A binder for this site had to solve a mixed chemical problem. The target, a retrotransposon gag domain-containing protein from Colocasia esculenta, presented helices and loops in which aromatic and aliphatic side chains lay close to charged ones. Covering the nonpolar surface meant also accommodating polar groups that are costly to bury without a partner.

Target sequence: MQTQAHTQAALQAQLEAQAQVPVPQAQDHGRPSIMERFKRMSPPSFKGESDPLLAESWMREIEKIFRAIRCTEDDKVTLATYMLQERADVWWSSLLRTRFEDGAVKVGWDEFVRLFRAKFVPEHIQDKMEQESLS

Starting nanobody sequence: QVQLQESGGGLVQAGGSLRLSCAASGNISSFLGMGWYRQAPGKEREFVAAILLKGDTYYADSVKGRFTISRDNAKNTVYLQMNSLKPEDTAVYYCASANSGYWGQGTQVTVSS

Computed backbone of the complex, before any changes:
């Protein structure tokens, strides 16, 4: 475990190594990182399926996890986009590349939610969900 | 909060190489992606290279084949290896994080002919 190898996809995040890399229990195990705490909640992935109810359900589950782990705003986009796969991952990577090329690198949670819904949730479903969330 | 500190700049002759480092302090999970930009005197800041959380890399056309961006997660550091440097590469180089909008203070690279 001296290297970043290699428990398959492991790890060396911090213990995370355990998620750990550098070294073992007392030394290698500080507090779990926010990513480790997020992963322990078994967050759902999203592959970019065309079913908009699946996209909305995914977003709602991710937000429930954010509340449970009390993550900061600065971490939300990173945690959520870690769970994107396939078409959704391709979509996000392409969008982020454009942001880097244009020098507009800041992406907050509210902006991510807007972009995600514009891509995966048709407008009439967005209107219904907004109507249901208003008090 | 994330702070970014660039290092590795300096004076080098044309054709030479430098490796820039961007060390991040703070919560590493905030790194959706990291990018390098540069600003030459009298010019606007321009994109150089980016590396995303899952490892995809992108480069400006003017540096493709000469510059390589990489990341060492154990050290919370992103590198820009700059080979075959040209006088036109003279600039202040900045790193930036995608999801937080933080920028470093910059490191000067000067390529003499």
């Amino acid at each position: 475990m001296q290297t970043q190898a290699h428990t398959q996809a492991a790890l060396q995040a911090q213990l995370e190594a355990q998620a750990q890399v550098p070294v073992p229990q007392a030394q290698d195990h500080g507090r779990p990182s926010i990513m480790e705490r997020f992963k322990r909640m078994s967050p759902p992935s999203f592959k970019g399926e065309s079913d908009p109810l699946l996209a909305e359900s995914w977003m709602r589950e991710i937000e429930k996890i954010f509340r449970a782990i009390r993550c900061t705003e600065d971490d939300k986009v990173t945690l959520a986009t870690y769970m994107l796969q396939e078409r959704a991952d391709v979509w996000w990577s392409s969008l982020l590349r454009t942001r880097f090329e244009d020098g507009a690198v800041k992406v907050g949670w509210d902006e991510f939610v807007r972009l995600f819904r514009a891509k995966f949730v048709p407008e009439h479903i967005q209107d219904k969900m907004e109507q249901e969330s208003l008090s | 909060q994330v702070q970014l500190q660039e290092s590795g700049g300096g004076l080098v002759q044309a054709g030479g190489s430098l490796r820039l480092s961007c060390a991040a302090s703070g919560n590493i999970s905030s790194f959706l992606g990291m990018g390098w930009y540069r600003q030459a005197p009298g010019k606007e800041r321009e994109f150089v290279a980016a590396i995303l959380l899952k490892g995809d890399t992108y480069y400006a056309d003017s540096v493709k084949g000469r510059f390589t961006i990489s990341r060492d997660n154990a050290k919370n550091t992103v590198y820009l290896q700059m080979n075959s440097l040209k006088p036109e590469d003279t600039a202040v180089y900045y790193c930036a994080s995608a999801n937080s909008g933080y920028w470093g203070q910059g490191t000067q690279v000067t390529v003499s002919s």

All structures and binding effects described here were computed, not measured in a laboratory. Residues are numbered sequentially along each chain, without an antibody numbering scheme. Every mutation was in the nanobody, and each variant was built on and compared with the reference, the best design up to that point.

## Variant 1: CDR1 and CDR3

Leu32Ile/Ala98Ser/Asn99Arg altered three contacting residues. Leu32 lay against target Val77, Thr78 and Trp92, Ala98 touched target Phe100, and Asn99 hydrogen-bonded to target Thr78 and the Asp74 backbone. Predicted affinity fell sharply, and the starting design remained the reference. The complex could not be modelled reliably, leaving the cause unresolved.

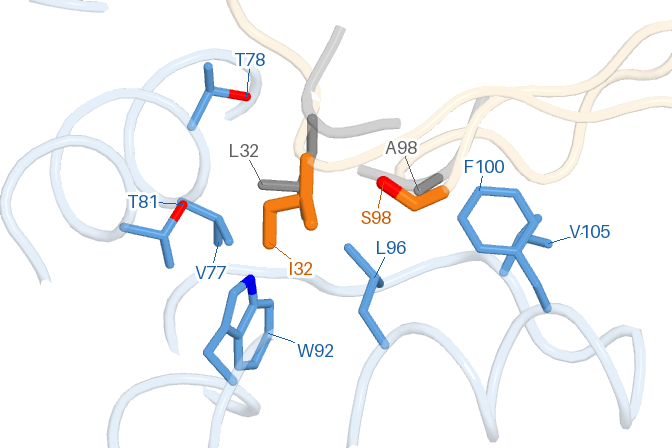
Leu32Ile and Ala98Ser, laid onto the earlier pose near target Thr78, Trp92 and Phe100, with old side chains gray, new ones orange and target residues blue. Only one of the repeated predictions is pictured each time, with dashes for its possible hydrogen bonds; only those that persist from model to model count as bonds in the text.

## Variant 2: positions 30, 100 and 102

In Ser30Phe/Ser100Tyr/Tyr102His, only Ser30 had held a firm contact, a hydrogen bond to target Asp75. Ser100 grazed target Lys106, and Tyr102 had no consistent partner. Predicted affinity rose, making this the reference. Phe30 rested on target Ile34, Asp75, Thr78 and Leu79, and Tyr100 on target Asp74, while His102 stayed unengaged. The added packing may have helped, though neither ring could be credited alone.

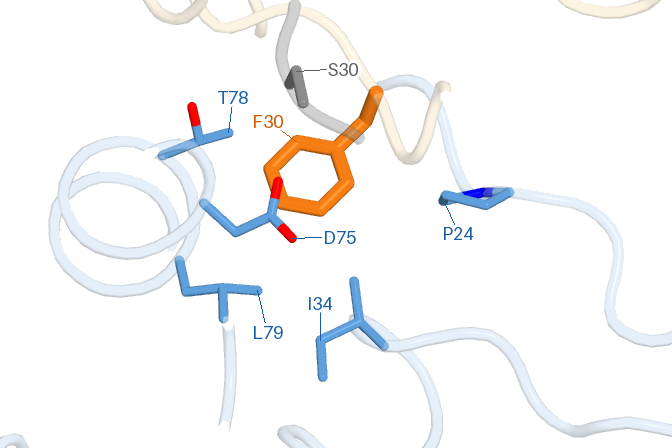
Ser30Phe near target Ile34, Asp75, Thr78 and Leu79, with the old binder laid onto the new pose.

## Variant 3: two alanines

Ala50Val/Ala98Phe enlarged two small side chains that touched target Phe100. The result was a fall in predicted affinity, and the reference stood. Val50 kept its contact, and Phe98 spread across target Leu96, Arg99, Phe100, Ala104, Val105 and Val107. However, binder Leu32 lost target Trp92, and binder Leu53 lost target Thr78. Extra bulk in one place may have loosened the fit in another.

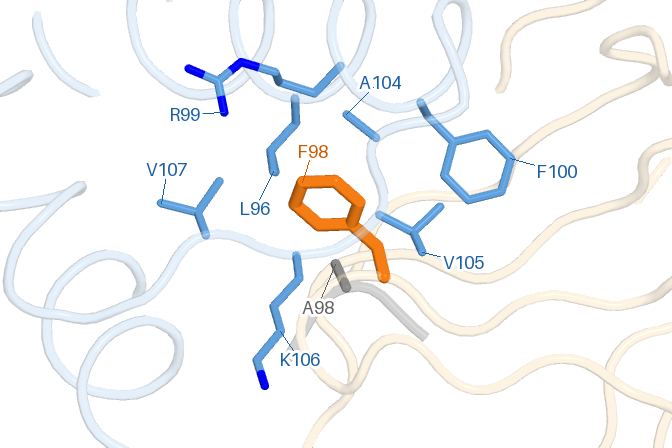
Ala98Phe among target Leu96, Phe100, Val105 and Val107.

## Variant 4: all three CDRs

Gly35Pro/Tyr58Phe/Tyr100Lys replaced a glycine that skimmed target Phe100 and tyrosines lying on target Arg97 and Asp74, respectively. Predicted affinity rose, and all three mutations were carried forward. In a shifted pose, Pro35 met target Phe100, Phe58 covered target Ser93 and Arg97, and Lys100 formed a salt bridge with target Asp75. Nonpolar contact at the aromatic ring and a positive charge at the acidic patch plausibly both contributed.

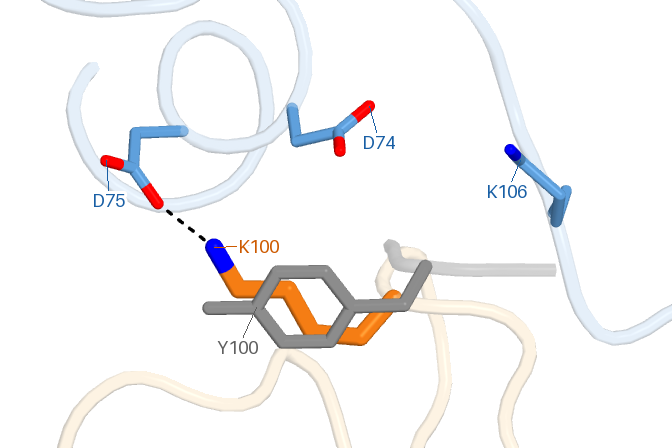
Tyr100Lys beside target Asp74, Asp75 and Lys106.

## Variant 5: positions 32, 59 and 98

Next came Leu32Ile/Tyr59Asn/Ala98His. Leu32 sat against target Thr78, Trp92 and Leu96, the Tyr59 backbone bonded to target Arg97, and Ala98 touched target Phe100. Predicted affinity dropped steeply, so none was kept. Ile32 retained its packing, but Asn59 hardly reached target Arg97. His98 bonded to the target Val105 backbone, while binder Asn99 lost its bonds to target Val105 and Val107, suggesting that the larger ring had displaced its neighbour.

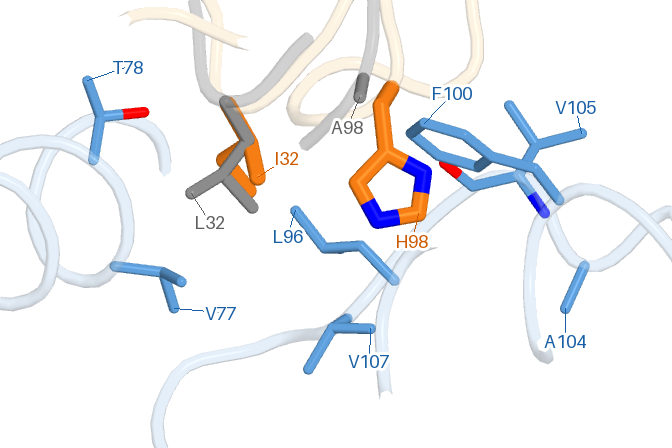
Leu32Ile and Ala98His near target Thr78, Phe100 and Val105, with the old binder laid onto the new pose.

## Variant 6: CDR1 and the CDR3 lysine

Phe30Thr/Pro35Gly/Lys100Arg changed a ring now resting on target Ser33 and Met35, the proline on target Phe100, and the lysine paired with target Asp75. Predicted affinity fell, and the reference was unchanged. The Thr30 backbone bonded to target Thr78 and Arg100 preserved the salt bridge, but Gly35 scarcely reached target Phe100. Losing the proline's packing was one possible cause, alongside lost hydrogen bonds to target Arg97 and Val107.

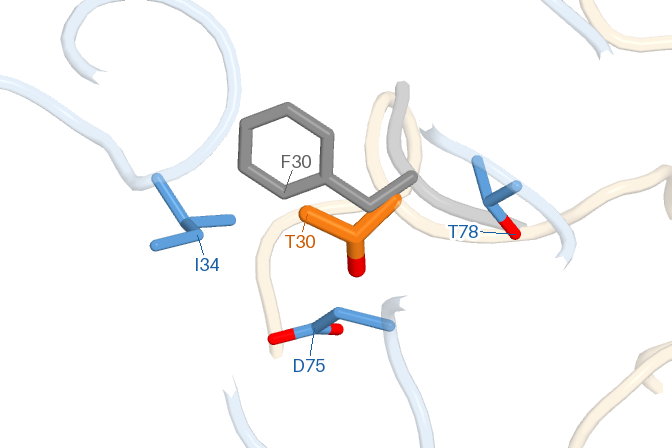
Phe30Thr near target Ile34, Asp75 and Thr78, with the old binder laid onto the new pose.

## Variant 7: CDR2

Leu52Phe/Asp56Phe/Tyr59Ser reworked a single loop. Leu52 contacted target Ser93, Leu96 and Phe100, Asp56 bonded to target Ser93 near the like-charged target Asp89, and the Tyr59 backbone bonded to target Arg97. A large fall in predicted affinity ruled the variant out. Phe52 found no new partners, and Phe56 and Ser59 made only glancing contact. Any relief from charge repulsion was apparently outweighed, perhaps by crowding and the lost hydrogen bonds.

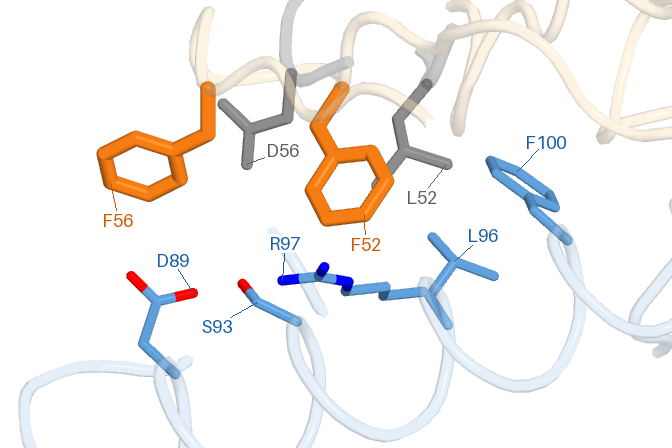
Leu52Phe and Asp56Phe beside target Asp89, Ser93, Leu96 and Phe100.

## Variant 8: positions 32, 59 and 96

Leu32Phe/Tyr59Lys/Ala96Val modified the leucine on target Thr78, Trp92 and Leu96, the tyrosine bonded to target Arg97, and an alanine brushing target Val105. Predicted affinity held about level, and the reference stayed. The pose moved, with Phe32 additionally reaching target Val77 and Val107, and Val96 settling on target Val105. Lys59 lost the bond to target Arg97, and binder Asn99 the bond to target Val105, so gains and losses may have cancelled.

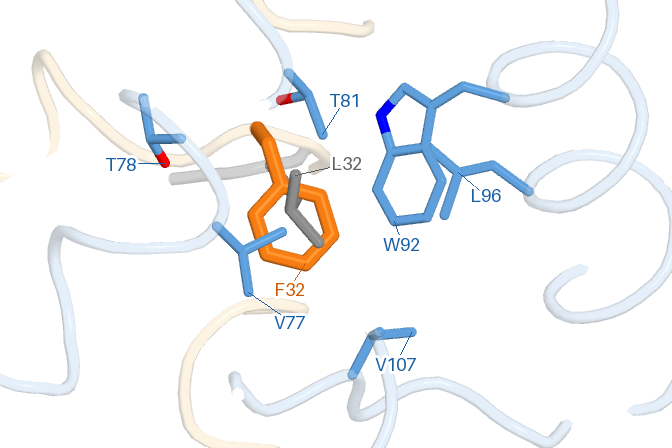
Leu32Phe among target Val77, Trp92, Leu96 and Val107, with the old binder laid onto the new pose.

## Variant 9: two rings and an amide

Before Phe30Thr/Phe58Tyr/Asn99Ile, Phe30 lay on target Ser33 and Met35, Phe58 lay on target Ser93 and Arg97, and Asn99 bonded to the target backbone at Asp74, Val105 and Val107. Predicted affinity fell far below the reference, which was retained. In the altered pose, Thr30 had no lasting contact, Tyr58 kept only target Arg97, and Ile99 leaned on target Asp74 and Val77. An isoleucine side chain cannot hydrogen-bond as an amide does, which probably contributed, as may the loss of the binder's Lys100 salt bridge.

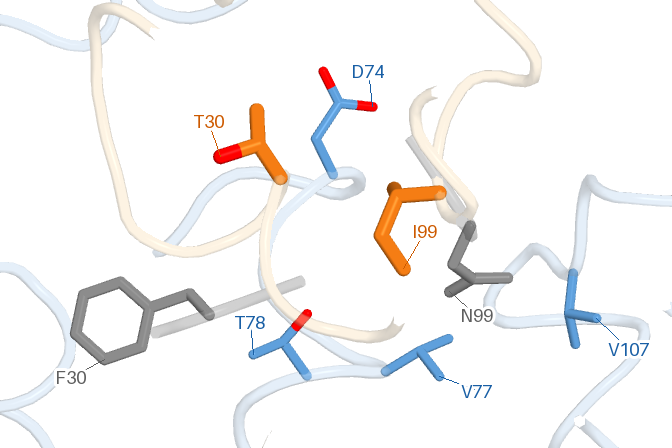
Asn99Ile and Phe30Thr near target Asp74, Val77 and Thr78, with the old binder laid onto the new pose.

## Variant 10: polar side chains

Leu32Asn/Phe58Gln/Ser97Asp replaced the leucine on target Thr78, Trp92 and Leu96, the ring on target Ser93 and Arg97, and a serine grazing target Val105. Predicted affinity fell heavily, and the variant was dropped. Asn32 bonded to target Thr78 and Gln58 to the target Ser93 backbone, while Asp97 remained peripheral. The new bonds seemingly could not repay the lost packing on target Trp92 and Leu96, or the polar contacts lost by binder Asn99 and Lys100.

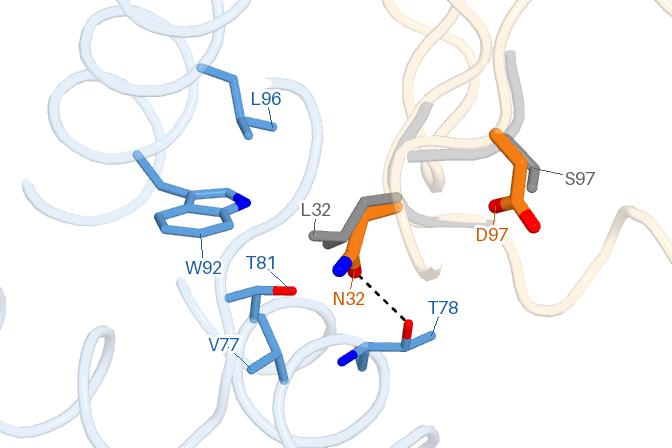
Leu32Asn and Ser97Asp, shown with target Thr78, Trp92 and Leu96.

## Variant 11: positions 30, 54 and 98

Phe30Tyr/Lys54Phe/Ala98Ile altered the ring on target Ser33 and Met35, the alanine on target Phe100, and a well-connected lysine. Lys54 formed a salt bridge with target Asp89 and bonded to the target backbone at Thr81, Tyr82 and Leu84. Predicted affinity plunged, leaving the reference in place. No dependable pose emerged, so the loss of the lysine's polar network was only a plausible explanation.

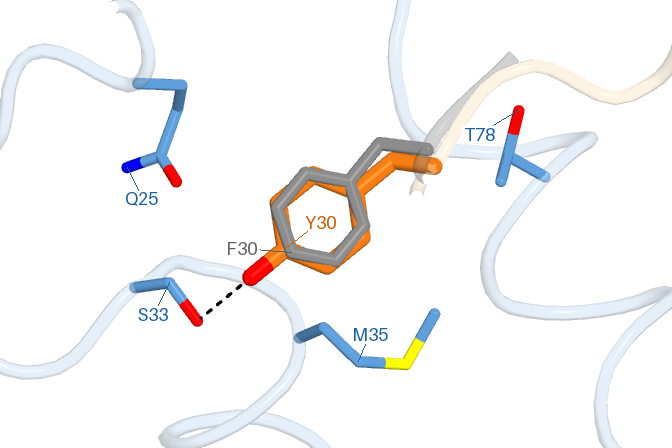
Phe30Tyr near target Ser33, Met35 and Thr78.

## Variant 12: a leucine and two lysines

Leu32Thr/Lys54Leu/Lys100Arg changed the leucine against target Trp92 and Leu96 and the lysines paired with target Asp89 and Asp75. The fall in predicted affinity was large, and nothing was carried forward. The binder shifted, and none of the new residues held a stable contact. Arginine had kept the salt bridge in variant 6, so the other two mutations seemed likelier causes.

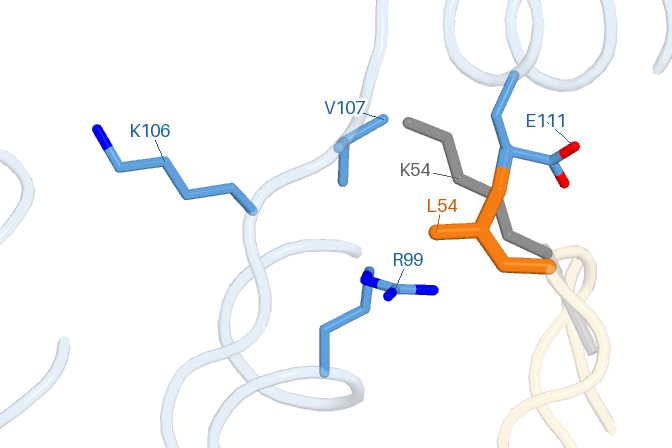
Lys54Leu, shown with target Arg99, Lys106, Val107 and Glu111, with the old binder laid onto the new pose.

## Variant 13: positions 32 and 99

Leu32His/Asn99Tyr put rings in place of the leucine on target Thr78, Trp92 and Leu96 and the asparagine bonded to the target backbone. Predicted affinity sank markedly, and the reference stood. With the pose displaced, His32 touched target Val77 and bonded to target Thr78, while Tyr99 merely rested on target Asp74. Neither reproduced its predecessor's role, which probably explained the loss.

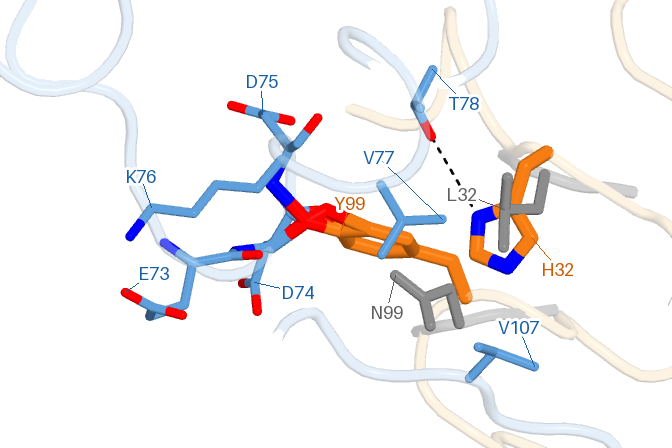
Leu32His and Asn99Tyr near target Asp74, Val77 and Thr78, with the old binder laid onto the new pose.

## Variant 14: three nonpolar residues

Phe30Trp/Leu52Val/Phe58Ile resized side chains that contacted, in turn, target Ser33 and Met35, target Ser93, Leu96 and Phe100, and target Ser93 and Arg97. Predicted affinity declined steeply, so the reference was kept. Trp30 retained only target Met35 and Val52 only target Leu96, while Ile58 lay on target Arg97 and Phe100. Binder Asp56, Asn99 and Lys100 each lost a polar contact, suggesting a wider disturbance that could not be assigned to one mutation.

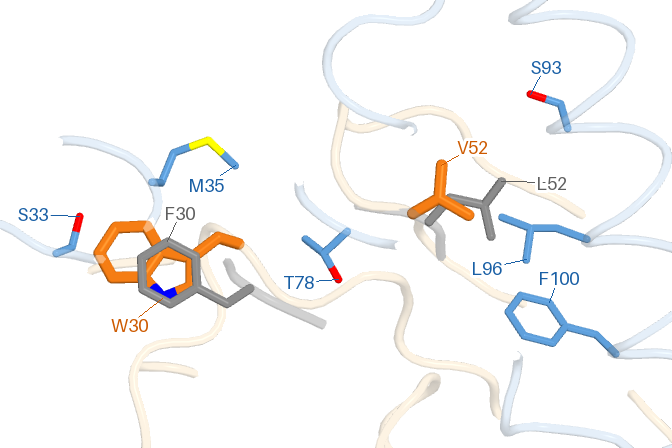
Phe30Trp and Leu52Val near target Met35, Leu96 and Phe100.

## Variant 15: positions 30 and 52

Phe30Ser/Leu52Val shrank the ring on target Ser33 and Met35 and the leucine on target Ser93, Leu96 and Phe100. Predicted affinity rose, and this became the reference. Ser30 only brushed the target, and Val52 contacted target Leu96 alone. Elsewhere, binder Phe58 reached target Phe100, binder Lys100 gained target Asp74, and the binder's Leu32 backbone bonded to target Thr78. The smaller residues may have let their neighbours settle. Since Val52 also appeared in variant 14, that loss probably involved Trp30 or Ile58.

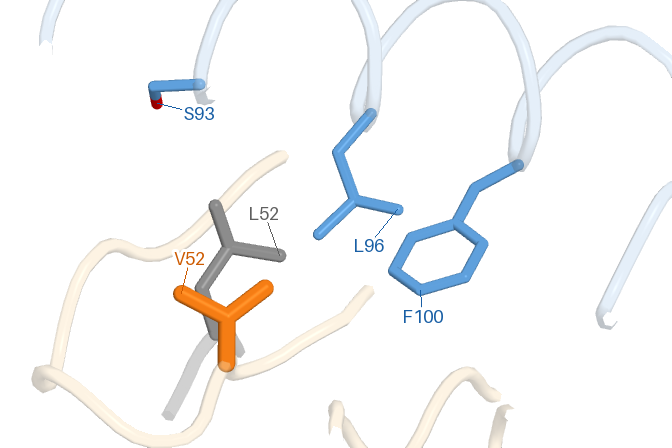
Leu52Val beside target Ser93, Leu96 and Phe100.

## Variant 16: two tyrosines

Phe58Tyr/Lys100Tyr replaced the ring on target Leu96, Arg97 and Phe100 and the lysine bridging target Asp74 and Asp75. Predicted affinity went down, and both mutations were discarded. The pose shifted, with Tyr58 bonding to the target Ser93 backbone but leaving target Leu96 and Phe100, and Tyr100 bonding to target Asp75. Neutral hydrogen bonds were apparently a poor exchange for nonpolar packing and charge pairing.

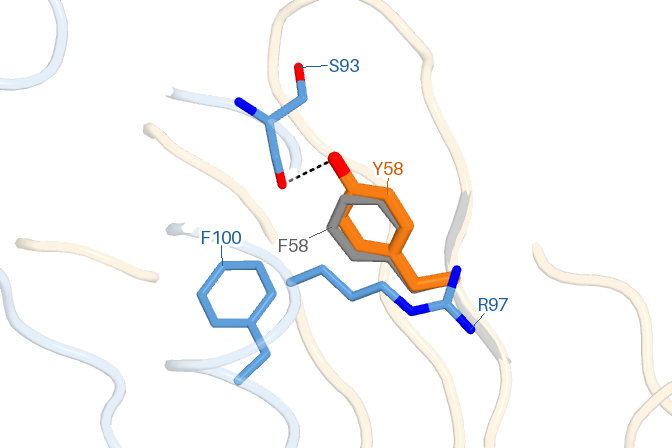
Phe58Tyr near target Ser93, Arg97 and Phe100, with the old binder laid onto the new pose.

## Variant 17: branched side chains

In Asn27Thr/Ser30Thr/Ala98Ile, Asn27 had skimmed target Ser33, Ser30 had grazed target Asp75 and Thr78, and Ala98 had touched target Phe100. Predicted affinity fell substantially, and the reference held. Thr27 had no regular partner, Thr30 met target Ile34, and Ile98 added target Val105. Binder Asn99 lost target Lys106 and binder Lys100 lost target Asp74, again suggesting that bulk at position 98 disturbed nearby contacts.

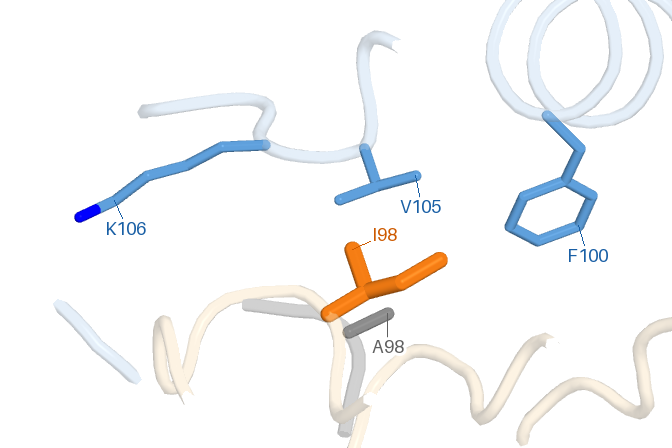
Ala98Ile beside target Phe100, Val105 and Lys106.

## What the target asked of a binder

Variant 15 was the best design overall, with a confidently modelled interface and a predicted affinity far above that of the start. It carried Gly35Pro/Leu52Val/Tyr58Phe/Ser100Lys/Tyr102His.

Final nanobody sequence: QVQLQESGGGLVQAGGSLRLSCAASGNISSFLGMPWYRQAPGKEREFVAAIVLKGDTFYADSVKGRFTISRDNAKNTVYLQMNSLKPEDTAVYYCASANKGHWGQGTQVTVSS

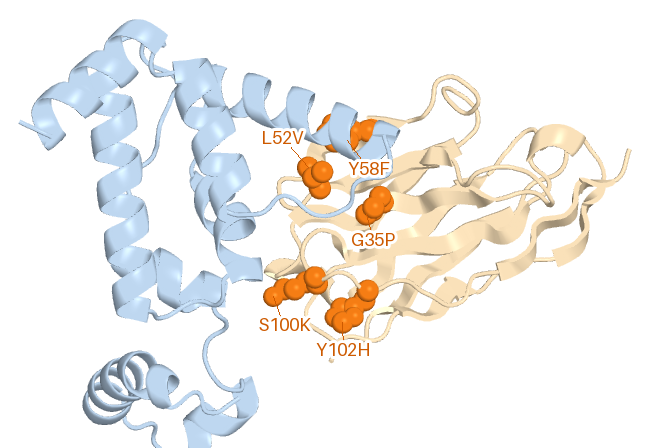
The final complex, with the target pale blue, the binder pale orange and side chains that differ from the start as orange spheres.

The predictions favored a closely fitted nonpolar centre. Binder Pro35, Phe47, Ala50, Phe58 and Ala98 surrounded target Phe100, whose backbone bonded to binder Tyr37. Binder Val52 met target Leu96, and binder Leu32 covered target Trp92 and Leu96. Position 32 appeared to need a sizeable nonpolar side chain, with phenylalanine tolerated in one combination.

Around that centre, the predictions favored specific polar partners: binder Lys54 for target Asp89 and the nearby backbone, binder Lys100 for target Asp74 and Asp75, and binder Asn99 for the backbone of the target loop at Val105 and Val107.

They weighed against enlarging binder Ala98, making position 32 polar, or replacing Lys54, Asn99 or Phe58. Because mutations were always tested together, these preferences remained inferences, but the designs with higher predicted affinity combined snug packing with matched charges, and added bulk alone was no guarantee.